The target is an acyl carrier protein from Eubacteriales.

Target sequence: MEEKNIEFHRDRVYDTLKNIFMQRFSIDIVQQEGKFLDKHLLGWDIGLSARDLLYLYFDIEKEFGVTIPEDDIAEGKFTTFNNIVEMLCNIFEKSSKEAV

Starting nanobody, numbered sequentially along the chain: EVQLQASGGGLVQAGGSLRLSCAASGRTSDLANMAWFRQAPGKEREFVTAIVLRSGITSYTDSVKGRFTISRDNAKNTVYLEMNSLKPEDTAVYYCATDSRGGGLTRRPVEEYDYWGQGTQVTVSS

Every structure we look at is a computed model, and every binding outcome is a prediction drawn from those models, not a measurement.

## Trial 1: Binder position 57

We begin in CDR2 with p.Ile57Pro, and the predicted loss is large. Isoleucine packs against the target's Phe36 and Ile46, whereas the proline variant has no reliable placement. Proline restricts the backbone and offers less reach, which may spoil the fit to this hydrophobic patch. The starting design remains the running best.

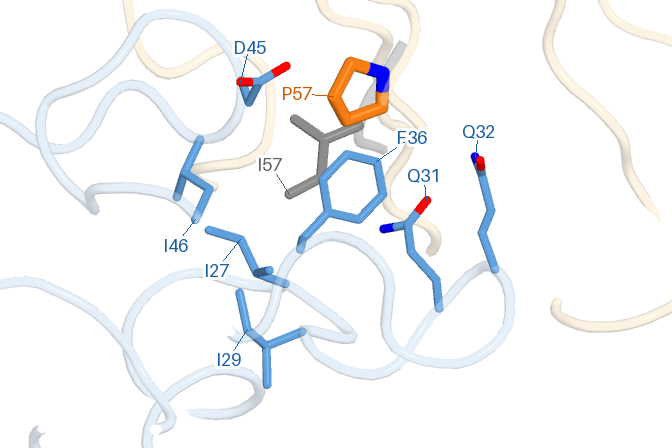
Binder edit p.Ile57Pro near target Phe36 and Ile46, with the old side chain in gray, the new one in orange and target residues in blue. These views use one predicted model apiece and draw its polar contacts as dashes; the description keeps to bonds found in a majority of the models.

## Trial 2: Binder positions 54 and 105

Next come p.Arg54Phe in CDR2 and p.Leu105Phe in CDR3, which together rank far lower. Arg54 lies against the target's Trp44. Leu105 packs on target Ile27, Ile46 and Leu48 and shares a backbone hydrogen bond with Gly47. Aromatic rings seem reasonable beside such partners, but the model finds no convincing complex, and we cannot tell which edit is responsible.

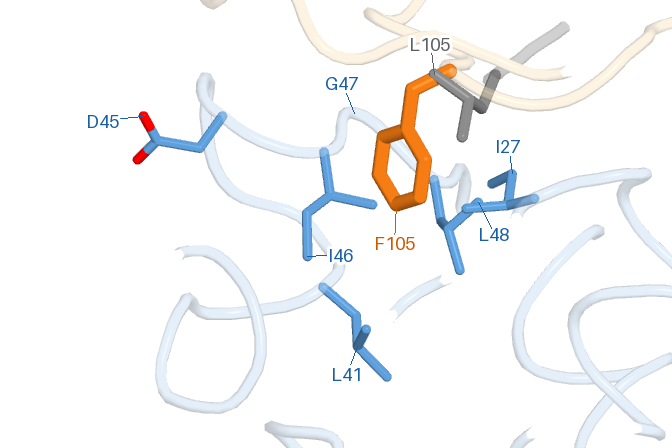
Edit p.Leu105Phe, laid onto the earlier pose, near target Ile27, Ile46 and Leu48.

## Trial 3: Binder positions 55 and 106

With p.Ser55Ala in CDR2 and p.Thr106Leu in CDR3, the nanobody is much less likely to bind, by the model. Ser55 nestles against target Phe36 and Asp45 and hydrogen-bonds to the Asp45 backbone, while Thr106 only grazes target Phe25 and Ile27. The variant's placement is uncertain. Losing the serine hydroxyl is a plausible cause, though the leucine may contribute.

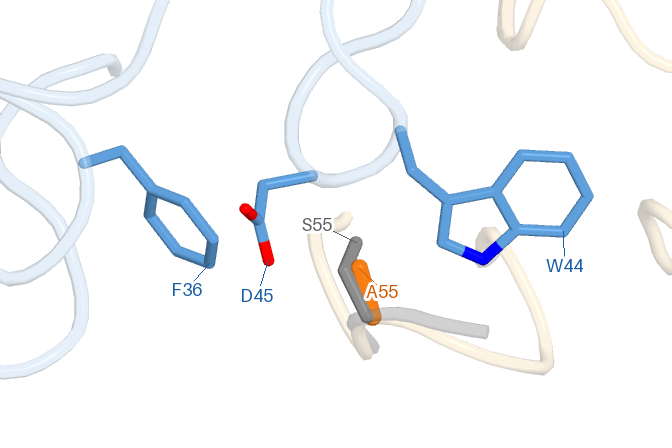
Edit p.Ser55Ala near target Phe36, Trp44 and Asp45.

## Trial 4: Binder positions 109 and 112

The CDR3 pair p.Pro109Arg and p.Glu112Asp is predicted to be damaging. Neither original residue keeps a steady hold on the target, so lost contacts do not explain why the complex becomes uncertain. A change in the loop's shape is one possibility.

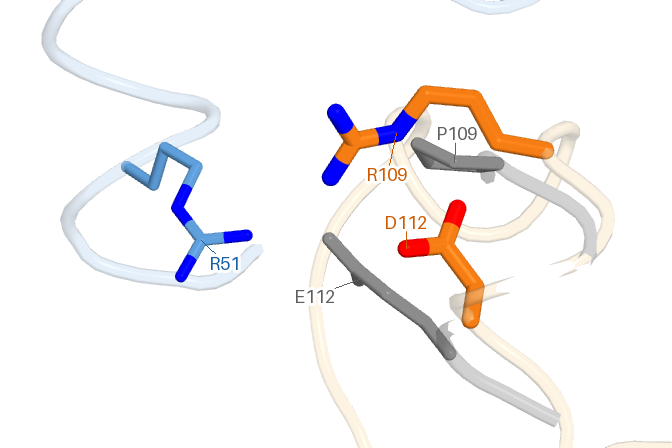
Edits p.Pro109Arg and p.Glu112Asp, laid onto the earlier pose, with target Arg51.

## Trial 5: Binder positions 57 and 106

Two tyrosines, p.Ile57Tyr and p.Thr106Tyr, bring a large predicted loss, with no dependable pose. One replaces the isoleucine on target Phe36 and Ile46, and the other a threonine that hardly meets the target. Added bulk or a poorly accommodated hydroxyl could be the trouble at either site.

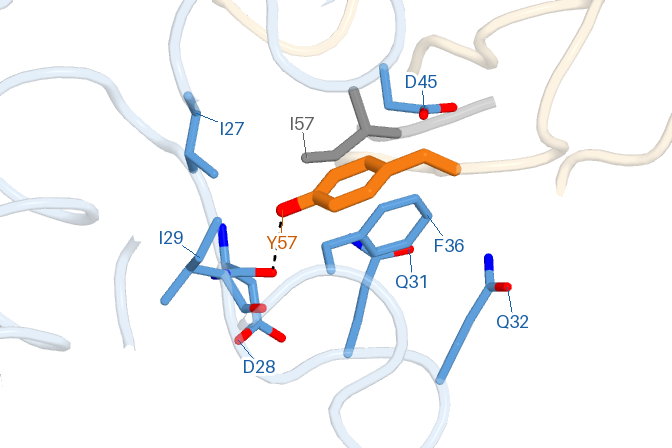
Edit p.Ile57Tyr near target Ile27, Ile29, Gln31 and Phe36.

## Trial 6: Binder positions 56 and 105

Combining p.Gly56Arg in CDR2 with p.Leu105Tyr gives a design that ranks lower. Gly56 hydrogen-bonds through its backbone to target Gln32, and Leu105 occupies the patch around target Ile46 and Leu48. The model cannot place the variant with confidence. Glycine permits backbone shapes that arginine disfavors, which could matter, but this trial does not separate the edits.

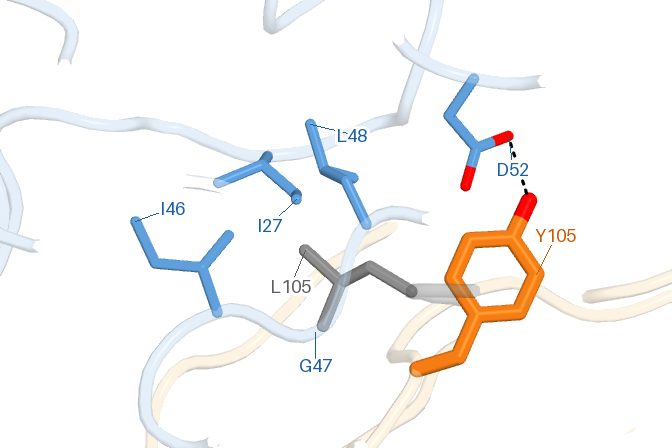
Edit p.Leu105Tyr near target Ile27, Ile46, Gly47 and Leu48.

## Trial 7: Binder position 59

On its own, p.Ser59Tyr in CDR2 is predicted to be highly damaging. The serine rests against target Ser26, right beside a backbone hydrogen bond between that residue and the binder's framework Tyr60. With tyrosine at 59, no clear binding mode emerges, suggesting that a large ring crowds this close approach.

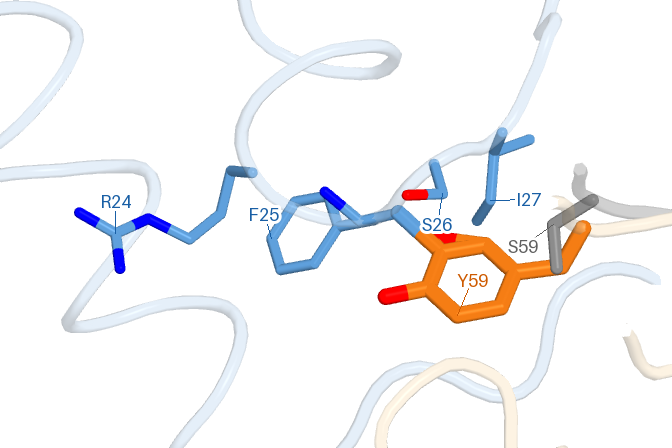
Edit p.Ser59Tyr near target Arg24, Phe25, Ser26 and Ile27.

## Trial 8: Binder positions 54 and 108

The pair p.Arg54Gln and p.Arg108Ser is predicted to be tolerated, ranking about level with the running best. Gln54 gives up the arginine's packing on target Trp44, and position 108 in CDR3 has no lasting contact before or after. Neither arginine appears essential, but with no advantage the edits are not kept.

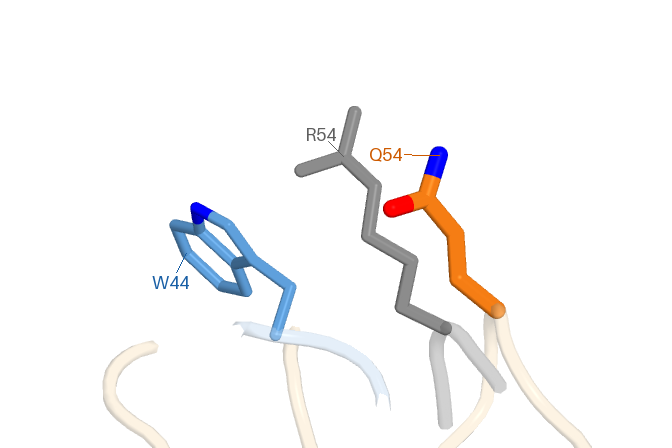
Edit p.Arg54Gln beside target Trp44.

## Trial 9: Binder positions 55 and 56

Now we take p.Ser55Lys with p.Gly56Ser, and the design ranks far lower. The original residues hydrogen-bond to target Asp45 and Gln32, respectively, and the variant has no trustworthy pose. Lysine might seem a good partner for Asp45, but the serine's bond is to the backbone, where a short side chain may fit better. Replacing the glycine could also strain the loop.

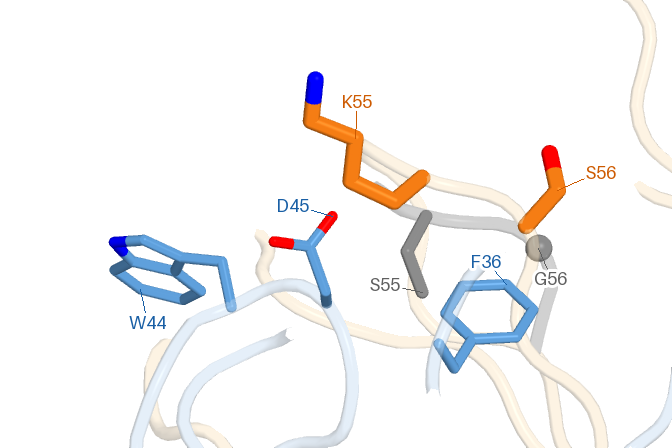
Edits p.Ser55Lys and p.Gly56Ser near target Phe36, Trp44 and Asp45.

## Trial 10: Binder position 108

The single edit p.Arg108Trp makes binding much less likely, by the model. Arg108 has no steady target partner, so the contacts do not explain the uncertain pose. Since serine was tolerated here in trial 8, tryptophan's bulk or hydrophobicity is a likelier cause than the missing charge.

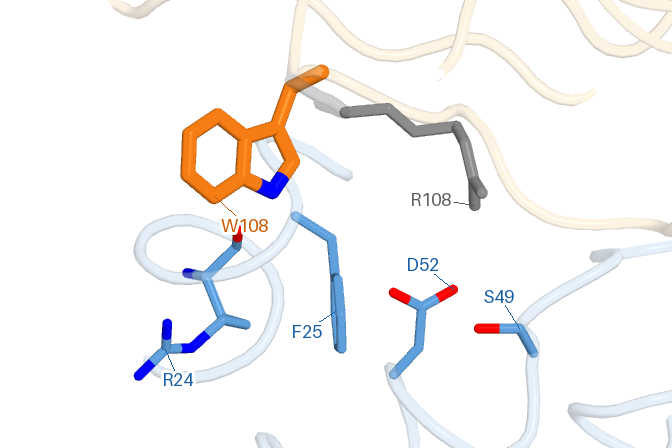
Edit p.Arg108Trp, laid onto the earlier pose, with target Arg24, Phe25, Ser49 and Asp52.

## Trial 11: Binder positions 57 and 105

Together, p.Ile57Phe and p.Leu105Glu leave the ranking essentially unchanged. Phe57 keeps target Phe36 and Ile46 and reaches Ile27, Ile29 and Gln31 as well. Glu105 trades the leucine's hydrophobic contacts and backbone bond for packing on target Gly47, and brings its negative charge close to target Asp52. Binder Ser59 also loses its packing on target Ser26. Gains and costs may cancel, and we stay with the starting design.

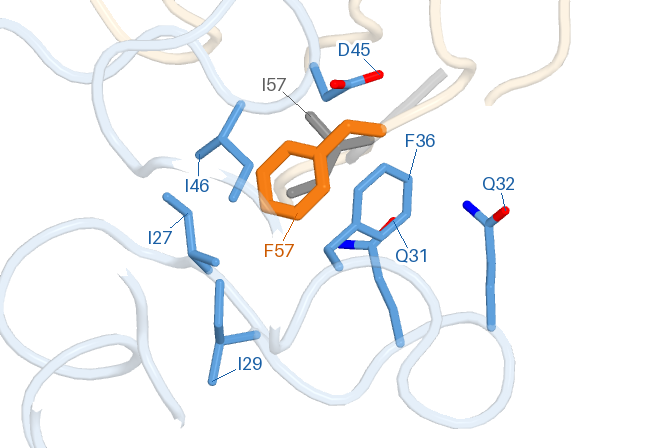
Edit p.Ile57Phe among target Ile27, Ile29, Gln31, Phe36 and Ile46.

## Trial 12: Binder position 55

For p.Ser55Ile alone, the predicted loss is large and the placement unreliable. Isoleucine cannot supply the serine's side-chain hydrogen bond to the backbone of target Asp45, and it adds branched bulk beside target Phe36. With trials 3 and 9, this suggests a site that needs both small size and a hydroxyl.

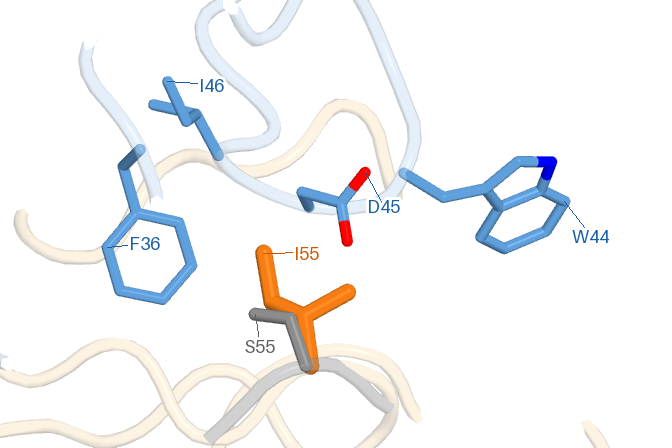
Edit p.Ser55Ile, laid onto the earlier pose, near target Phe36, Trp44, Asp45 and Ile46.

## Trial 13: Binder positions 57 and 105

The combination of p.Ile57Trp and p.Leu105Gln ranks far lower. Both original side chains pack on target Ile46, and without them the model settles on no clear complex. Tryptophan may be too large, or glutamine may cover the hydrophobic surface poorly. Polarity at 105 seems an incomplete explanation, because glutamate was tolerated there alongside Phe57.

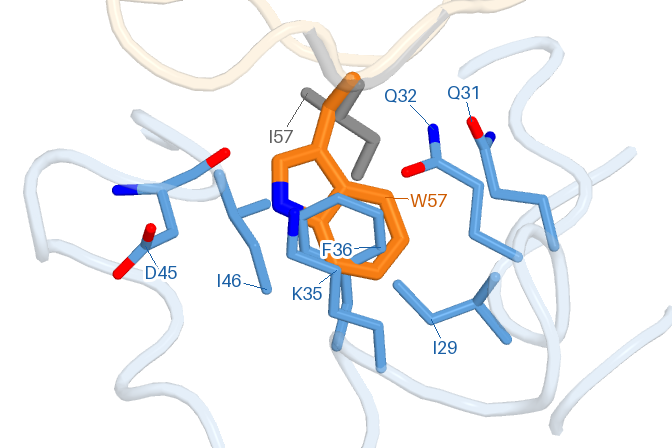
Edit p.Ile57Trp near target Ile29, Gln31, Phe36 and Ile46.

## Trial 14: Binder positions 57 and 105

Pairing p.Ile57Phe with p.Leu105Tyr is predicted to be advantageous. Phe57 again spreads across target Ile27, Ile29, Gln31, Phe36 and Ile46. Tyr105 only brushes target Ile27, Ile46, Gly47 and Leu48, and binder Ser59 loosens from target Ser26.

This design differs from trial 11 only at 105, so tyrosine outranks glutamate in this setting, perhaps because it avoids repelling target Asp52. The loss in trial 6 also shows that designs with Tyr105 depend on their other edits. Both changes enter the new running best.

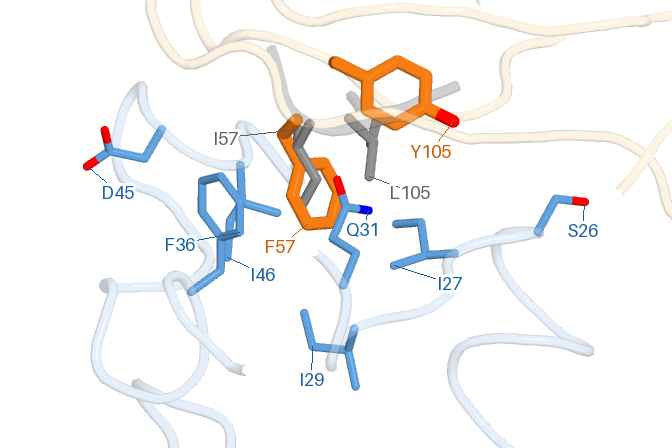
Edits p.Ile57Phe and p.Leu105Tyr with target Ser26, Ile27, Ile29, Phe36 and Ile46.

## Trial 15: Binder positions 57 and 59

From there, p.Phe57Trp with p.Ser59Leu produces a large predicted loss and no credible pose. Phe57 already has broad contact around target Phe36, while Ser59 lightly touches target Phe25, Ser26 and Ile27. Both replacements are larger, and crowding at either would fit trials 7 and 13. The running best stands.

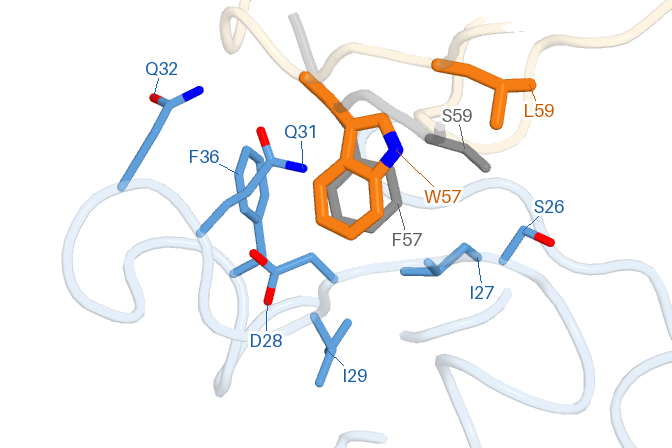
Edits p.Phe57Trp and p.Ser59Leu near target Ser26, Ile27, Ile29 and Phe36.

## Trial 16: Binder position 57

With p.Phe57Leu, the nanobody is more likely to bind, by the model. Leucine gives up target Ile29 but retains Ile27, Gln31, Phe36 and Ile46. Nearby, binder Ser55 gains packing on target Phe36 and a hydrogen bond from its own backbone to target Lys35. The smaller, flexible side chain may let CDR2 settle better while still covering the hydrophobic patch. Leu57 joins Tyr105 in the running best.

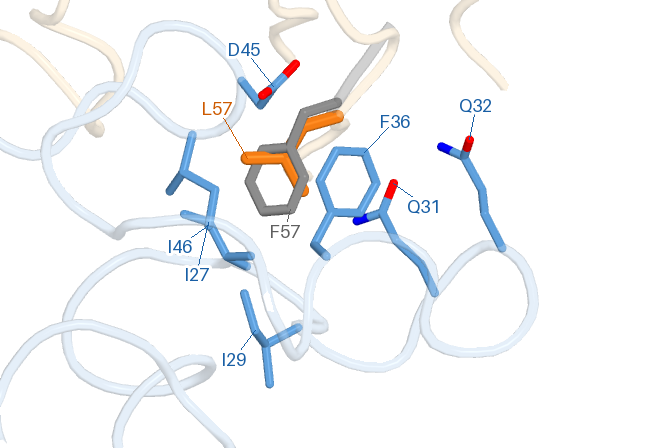
Edit p.Phe57Leu among target Ile27, Ile29, Gln31, Phe36 and Ile46.

## Trial 17: Binder positions 106 and 107

Two conservative CDR3 edits, p.Thr106Ser and p.Arg107Lys, yield a predicted gain. In the running best, Thr106 packs on target Asp52, a contact that serine drops. Lys107 preserves the arginine's hydrogen bond to target Ser26.

The new contacts appear elsewhere. Binder Tyr105 now hydrogen-bonds to the backbone of target Phe25 and pairs backbone to backbone with target Ile46, while binder Glu112 forms a salt bridge with target Arg51. The slimmer side chains may allow the loop to reseat, although neither edit can take the credit alone. Both are carried forward.

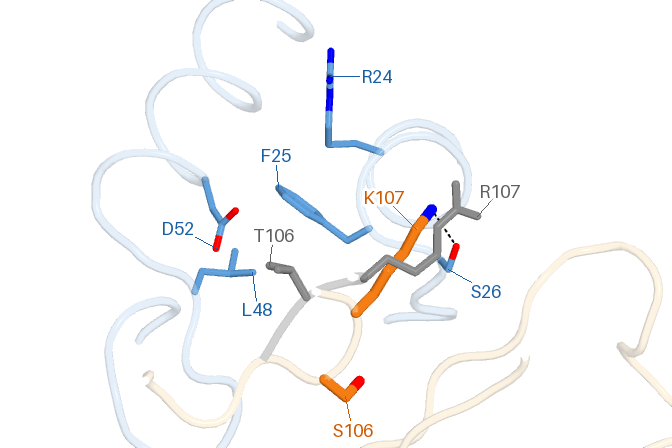
Edits p.Thr106Ser and p.Arg107Lys near target Phe25, Ser26 and Asp52.

## Trial 18: Binder positions 55 and 57

The pair p.Ser55Thr and p.Leu57Pro is predicted to be severely damaging. Ser55 holds target Lys35, Phe36 and Asp45, Leu57 covers the adjoining hydrophobic patch, and the variant cannot be placed reliably. Proline alone caused a large loss in trial 1, so we learn little about whether threonine could stand in for serine. Neither edit is kept.

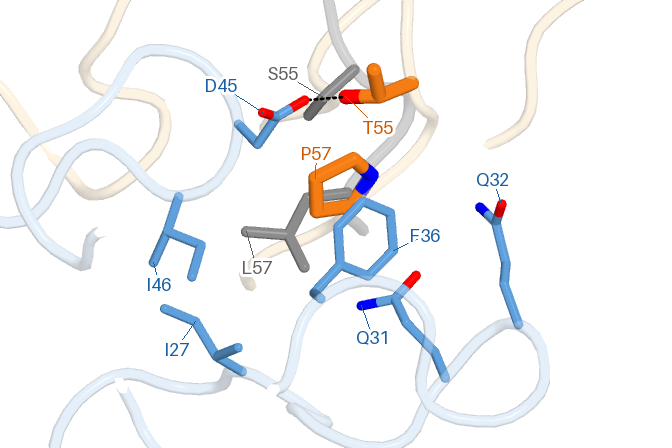
Edits p.Ser55Thr and p.Leu57Pro near target Gln31, Phe36, Asp45 and Ile46.

## What the target asks of a binder

The overall best is the design from trial 17, carrying p.Ile57Leu, p.Leu105Tyr, p.Thr106Ser and p.Arg107Lys. It ranks far higher than the start, and its interface is modeled with confidence.

Final sequence: EVQLQASGGGLVQAGGSLRLSCAASGRTSDLANMAWFRQAPGKEREFVTAIVLRSGLTSYTDSVKGRFTISRDNAKNTVYLEMNSLKPEDTAVYYCATDSRGGGYSKRPVEEYDYWGQGTQVTVSS

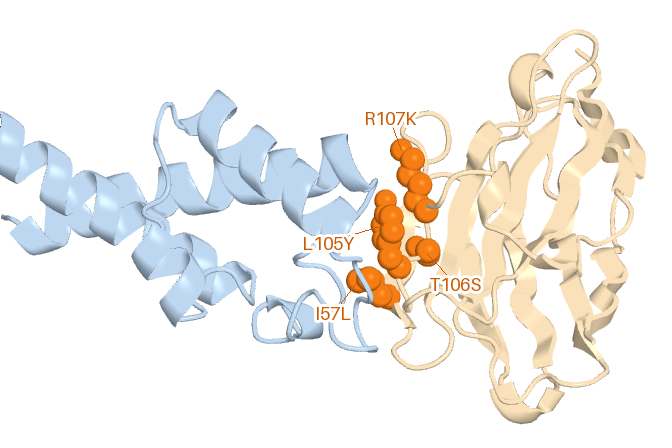
The whole final complex, with the target in pale blue, the binder in pale orange and side chains that differ from the start as orange spheres.

The predictions favor covering the target's hydrophobic surface from two sides. In CDR2, a medium-sized nonpolar residue at 57, with leucine preferred to phenylalanine, meets target Ile27, Phe36 and Ile46. In CDR3, Tyr105 packs on target Phe25, Ile27, Gly47 and Leu48 while hydrogen-bonding to the target's backbone.

Around these, the models favor keeping Ser55 for the backbone of target Asp45, Gly56 for target Gln32, Thr58 for target Gln31, and a small Ser59 with Tyr60 against target Ser26. They also favor the Ser106 and Lys107 pairing, with which Glu112 reaches target Arg51. Arg54's contact with target Trp44 appears dispensable.

The predictions argue against proline at 57, isoleucine at 55, tyrosine at 59 and tryptophan at 108. On evidence from paired edits only, they also discourage tyrosine or tryptophan at 57, replacing Gly56, bulk at 106, and a negative charge at 105 beside the target's Asp52.